Mutating a minibinder against an Amycolatopsis kinase

The starting design was a 70-residue minibinder that laid several strands and an acidic loop against an arginine-rich surface of its target, an Amycolatopsis kinase (possibly just one domain of it). None of these binders was made or assayed, so structures and outcomes alike are computed.

Target sequence: MANSRGVLLYGPPAAGKDTITEQLLTIGPYTHFQRLKVGSGRTSGYRMGTSEQLTALRERGQVIYENQRYDATYVIDREELDTIVRKHERVPVLHVGQVDAVHAVCSSYPLTWTIVMVFCPRGEAEKRLIGRNDARIVERLAVWDDTLAEADPTLFDLVLNTAAFEPAHAAGLIDWCQRHRR

Starting binder: MEGFKKKYKAINVMKFAYDDDEDYEILKIGDIVYVDVDTDDDKYYLVLVDLTDEKDEWRVLKEDVELIKE

The binder's acidic run from Asp19 to Glu25 formed salt bridges with target Arg35, Arg42, Arg69, Arg136 and Arg140. Binder residues 56 to 59 lay along the target loop around Gly41, partly pairing backbone to backbone. Each candidate was compared with the template, meaning the best design so far, and all mutations are in the binder.

The first candidate combined F16Y, A17K, E25N and V60I, and was predicted to bind far worse. Binder Ala17 had sat against target Arg69 and Tyr70, where a long, positive lysine may fit poorly, and Glu25 had paired with target Arg42 and Arg140. No reliable pose emerged, so any explanation is a guess.

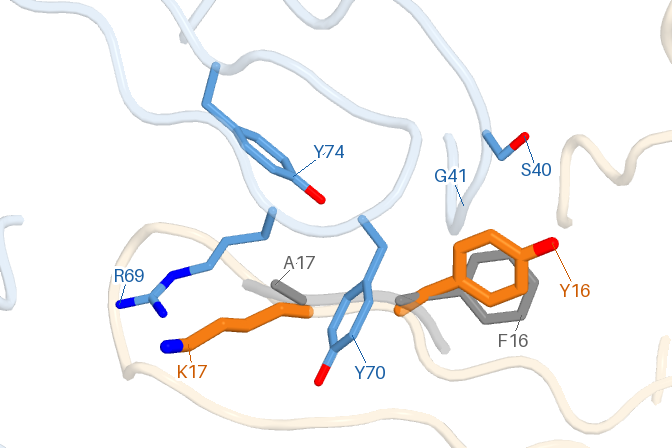
A17K and F16Y near target Ser40, Gly41, Arg69, Tyr70 and Tyr74, with old side chains gray, new ones orange and target residues blue. In every panel, a dashed line is a polar contact in that particular model; the discussion ignores those that don't recur across predictions.

D23E with Y24F scored below the template. On the binder's third strand, Asp23 had bridged target Arg136 and Arg140, whereas the longer glutamate only rested on target Val143. Phe24 stayed against target Tyr70 but lost the tyrosine's contacts with both arginines. Keeping the charge was apparently not enough to keep the geometry.

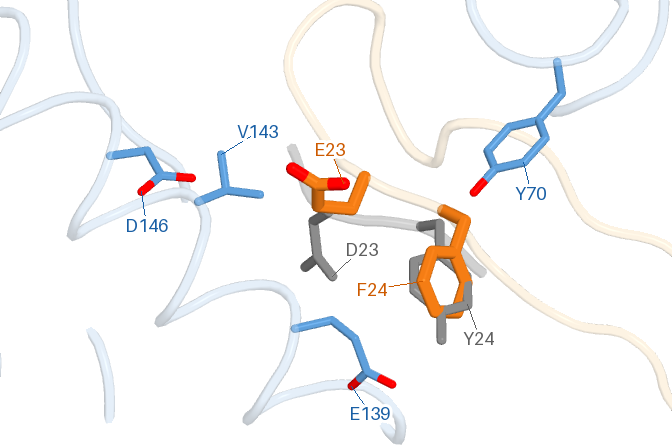
D23E and Y24F near target Tyr70, Glu139, Val143 and Asp146, with the old binder laid onto the new pose.

The calculation disfavored D21E, E22A, D56E and R59K together. Binder Glu21 gained a salt bridge to target Lys17, and Glu56 kept the one to target Arg42. However, Ala22 gave up the bridge to target Arg69, and Lys59 no longer lay against target Thr43 and Met48. The losses may have outweighed the gain.

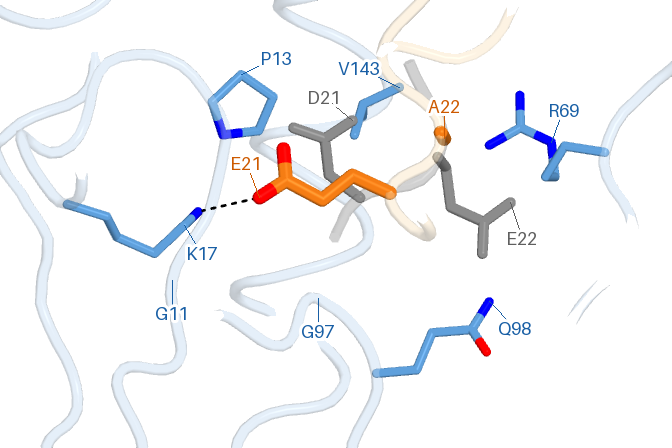
D21E and E22A with target Pro13, Lys17, Arg69, Gln98 and Val143 among the residues drawn.

Y18D, D19Y, Y44T and V60H were predicted to be tolerated, with little net change. In the binder loop, Asp18 hydrogen-bonded to target Tyr46, where Tyr18 had engaged target Arg42. Tyr19 traded a salt bridge with target Arg35 for wider packing that reached His95 and Val96. Binder Thr44 lost hold of target Gly39 and Ser40, while position 60 stayed peripheral. These changes plausibly canceled out, and the template was kept.

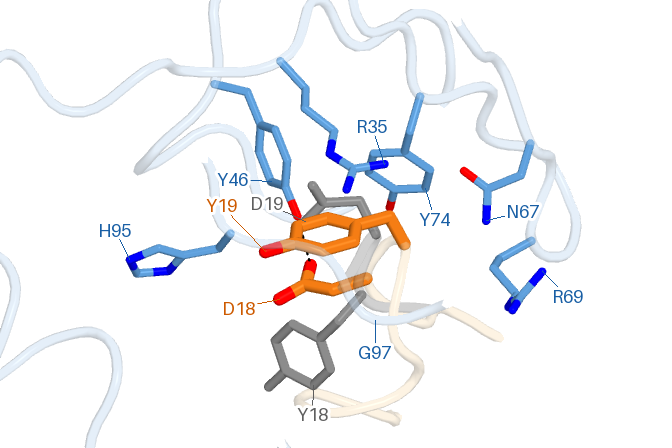
D19Y and Y18D with target Arg35, Tyr46, Tyr74 and His95 among the residues drawn.

Pairing A17V with R59F was predicted to impair binding. Both strand positions kept their partners: Val17 touched target Arg69 and Tyr70, and Phe59 touched target Thr43 and Met48. Hydrogen bonds to target Tyr46 and Arg140 disappeared elsewhere, but the local contacts do not explain the result.

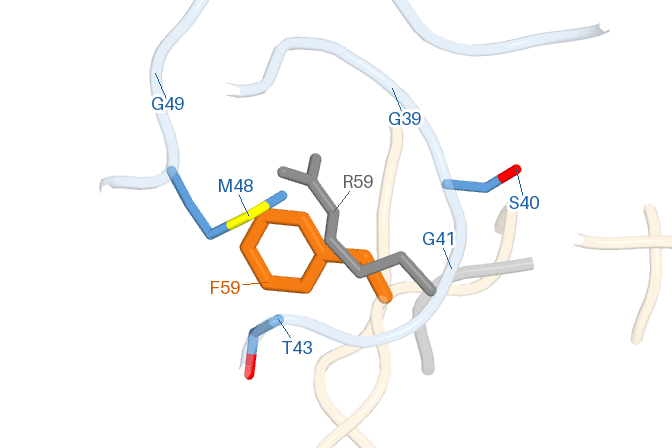
R59F beside target Gly39, Ser40, Gly41, Thr43, Met48 and Gly49.

The candidate carrying Y18A and D20P was predicted to bind worse. Ala18 gave up the tyrosine's hydrogen bond and packing with target Arg42. Binder Asp20 had touched target Lys17 and His95 and bonded to the Gly97 backbone. Proline instead settled against target Arg35, Tyr46 and Tyr74, while binder Asp19 lost its contacts with that tyrosine at 46. Proline restricts the backbone and has no amide hydrogen, which may have forced the rearrangement.

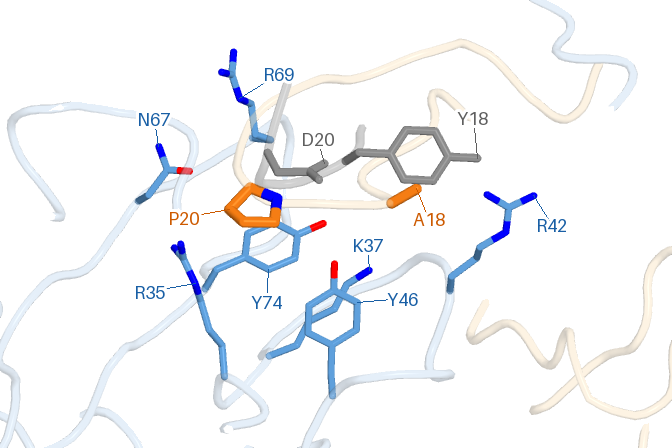
D20P and Y18A near target Arg35, Arg42, Tyr46 and Tyr74, with the old binder laid onto the new pose.

Y18A with L61K scored above the template. Ala18 again made only glancing contacts. On the binder's sixth strand, Leu61 had hardly reached target Asp71, but lysine lay against it and formed a salt bridge. That pairing is the likeliest source of the gain, although L61K was never tried alone. The result also suggests that proline was the larger problem in the previous candidate.

Both mutations were carried forward. In this new template, binder Asp20 and Asp21 paired with target Lys17 and Arg69 respectively, Asp23 was only loosely engaged, and Glu25 bridged target Arg42 alone.

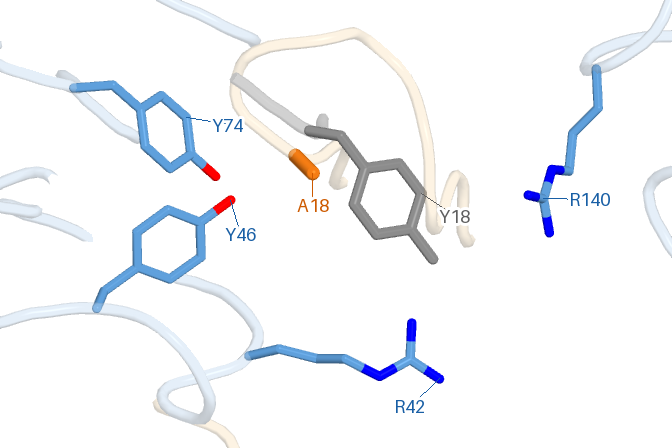
Y18A near target Arg42, Tyr46, Tyr74 and Arg140.

E22H and E57R left predicted binding about unchanged. Binder Glu22 had touched target Pro13 and hydrogen-bonded to the Ala14 backbone, but lay close to the like charge of target Asp18. Histidine dropped both the bond and the repulsion, moving to target Val143. Position 57 held target Thr43 through backbone bonds, which probably explains why its charge could be reversed. Neither mutation was kept.

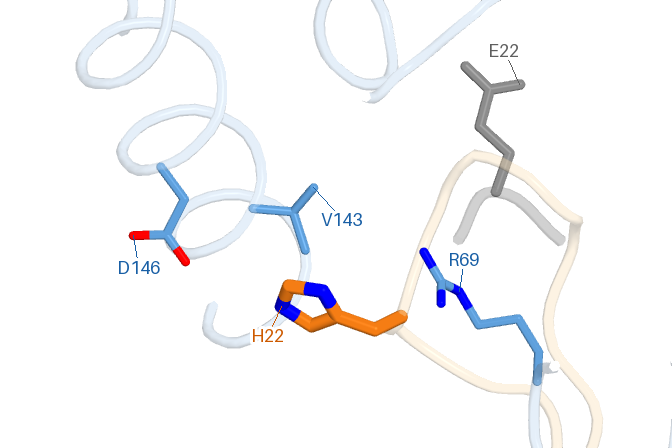
E22H near target Arg69, Val143 and Asp146, with the old binder laid onto the new pose.

The set F16A, E25D, K43E and K61Q was disfavored by the calculation. Binder Ala16 still touched target Gly41 but no longer Ser40, and Gln61 reduced the salt bridge with target Asp71 to a hydrogen bond. Binder Asp25 reached both target Arg42 and Arg140, while position 43 had little contact before or after. Weaker contacts at 16 and 61 could account for the decline, though neither was isolated.

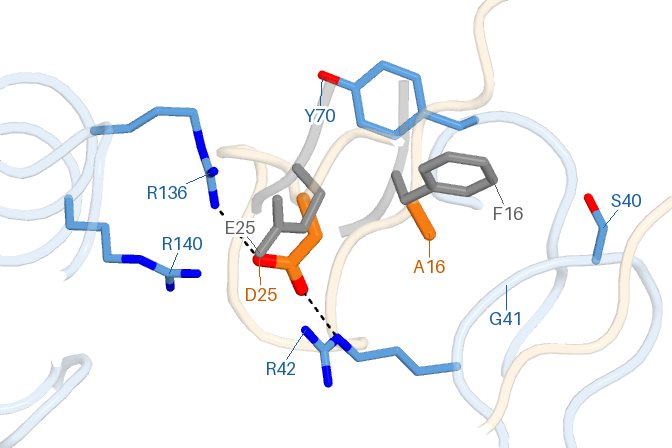
E25D and F16A near target Ser40, Gly41, Arg42, Tyr70, Arg136 and Arg140.

A18W, D23Q, E25D and Y44H scored far below the template. The new binder residues all found partners: Trp18 and Asp25 engaged target Arg42 and Arg140, Gln23 hydrogen-bonded to that second arginine, and His44 to target Ser40. Meanwhile, binder Asp20 lost its bridge to target Lys17. The bulky tryptophan may have displaced the loop, but the contacts hardly explain so large a drop.

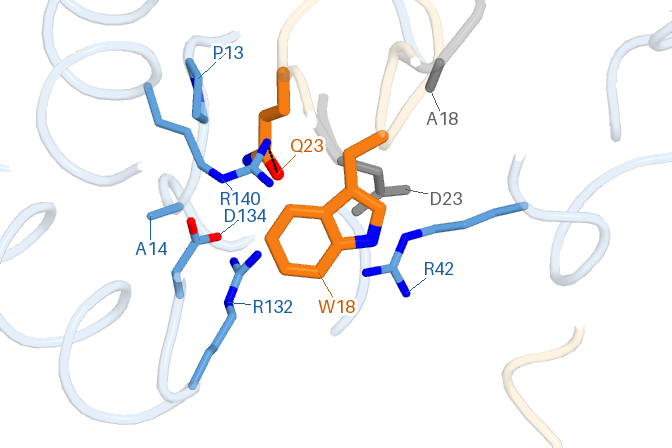
A18W and D23Q near target Pro13, Arg42 and Arg140, with the old binder laid onto the new pose.

Combining D19G, E22P, D23P and Y44W was predicted to be severely damaging. Binder Asp19 had bridged target Arg35 and bonded to Tyr46, Asn67 and Gln98, whereas glycine made just a backbone bond to target Arg69. Pro22 moved to target Val143, Pro23 stayed loosely engaged, and Trp44 preserved the tyrosine's packing. Removing three acids beside a basic surface, while putting consecutive prolines into a strand, probably cost both attraction and shape.

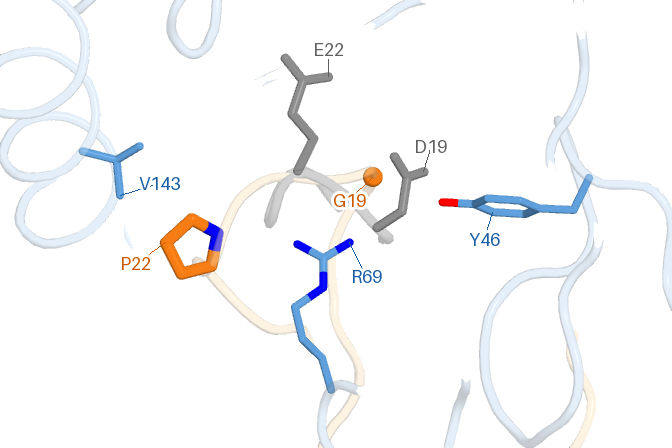
D19G and E22P near target Tyr46, Arg69 and Val143, with the old binder laid onto the new pose.

With E25L and K61Y, the candidate scored about level with the template, which stayed in place. Leu25 lost the bridge to target Arg42, but binder Asp23 picked it up. Tyr61 replaced the salt bridge to target Asp71 with a hydrogen bond and added packing on target Ser40. Compensation at both sites may explain the tie.

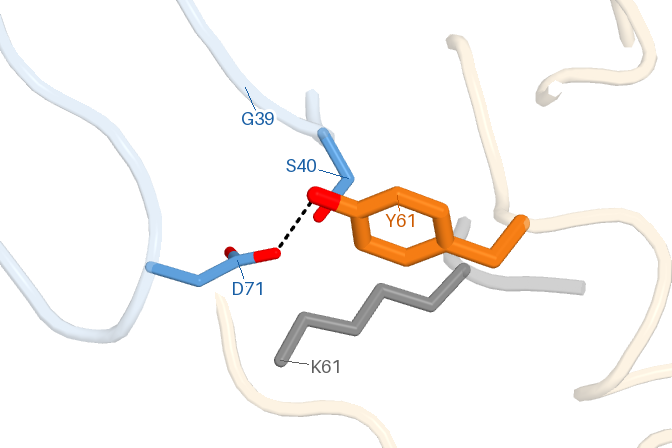
K61Y near target Gly39, Ser40 and Asp71.

A18I, E22P, E25G and Y44H were predicted to bind much worse. Ile18 gained packing on target Tyr46, but binder Asp19 lost its bonds to target Tyr46 and Asn67. Gly25 abandoned target Arg42, His44 only grazed target Gly39 and Ser40, and Pro22 again shifted to target Val143. Proline and glycine are both poor strand formers, so together they may have unsettled the third strand.

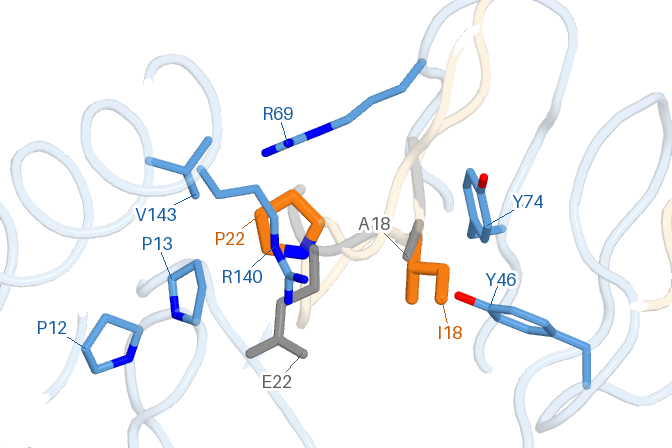
E22P and A18I with target Pro13, Tyr46, Tyr74 and Val143 among the residues drawn.

The calculation strongly disfavored D21Y, E25N, D56Y and R59M. Three binder acids lost their salt bridges, Asp21 with target Arg69, and Glu25 and Asp56 with target Arg42. The tyrosines offered only packing in return. Met59 kept the backbone bond to target Gly41 but not the contacts with Thr43 and Met48. Stripping so much charge at once is the likely cause.

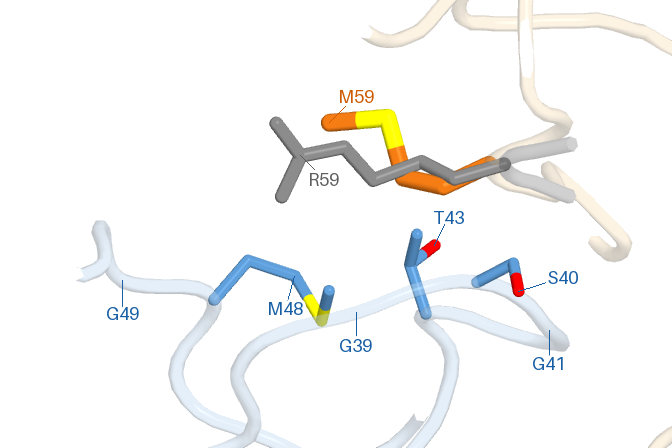
R59M beside target Gly39, Ser40, Gly41, Thr43, Met48 and Gly49.

F16L, D20E, E22G and R59Q were predicted to improve binding. Binder Asp20 had paired with target Lys17, while the longer Glu20 bridged target Arg35, lay against Tyr74 and hydrogen-bonded to Tyr46, with backbone bonds to Asn67 and Arg69. It thus took over much of the role of binder Asp19. Gly22 removed the charge near target Asp18 and made a backbone bond to target Tyr70. Gln59 exchanged packing on target Thr43 and Met48 for a bond to the Gly39 backbone, and Leu16 only brushed target Ser40 and Gly41. Glycine's flexibility may have let the loop reseat, but no single mutation can be credited. All four were carried forward.

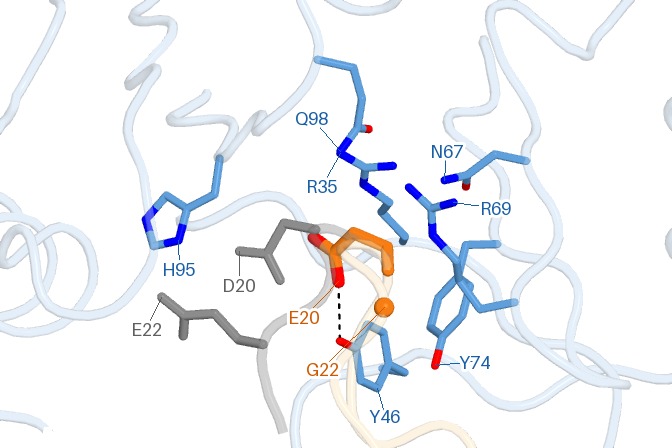
D20E and E22G with target Arg35, Tyr46, Asn67, Arg69 and Tyr74 among the residues drawn.

That candidate was the best overall, carrying F16L, Y18A, D20E, E22G, R59Q and L61K. It was predicted to bind far better than the start, with a confidently modelled interface.

Final binder: MEGFKKKYKAINVMKLAADEDGDYEILKIGDIVYVDVDTDDDKYYLVLVDLTDEKDEWQVKKEDVELIKE

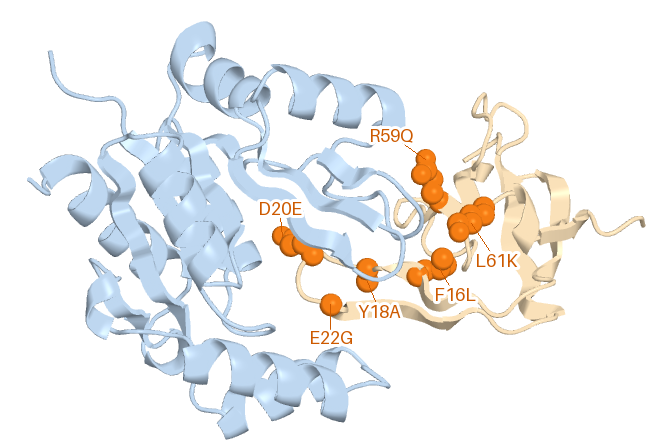
The final complex, with the target pale blue, the binder pale orange and side chains that differ from the start as orange spheres.

Against this target, the predictions favor acids placed to meet its arginines: binder Glu20 at Arg35, Asp23 at Arg140, Glu25 at Arg136 and Asp56 at Arg42. Opposite target Asp71, they favor lysine at binder position 61, with tyrosine a possible substitute. Small residues at binder positions 17, 18 and 22 appear to suit the close backbone approach. Aromatic packing came from binder Tyr24 on target Tyr70, and from binder Tyr44 and Trp58 along the target's Gly39 to Arg42 loop. Binder positions 57 and 59 held that region through their backbones, with glutamine at 59 adding a side-chain bond.

The predictions argue against prolines at binder positions 20, 22 and 23, larger side chains at 17, and removing several acids without a replacement partner for the arginines. Since every candidate changed multiple residues, these preferences are inferences from combinations.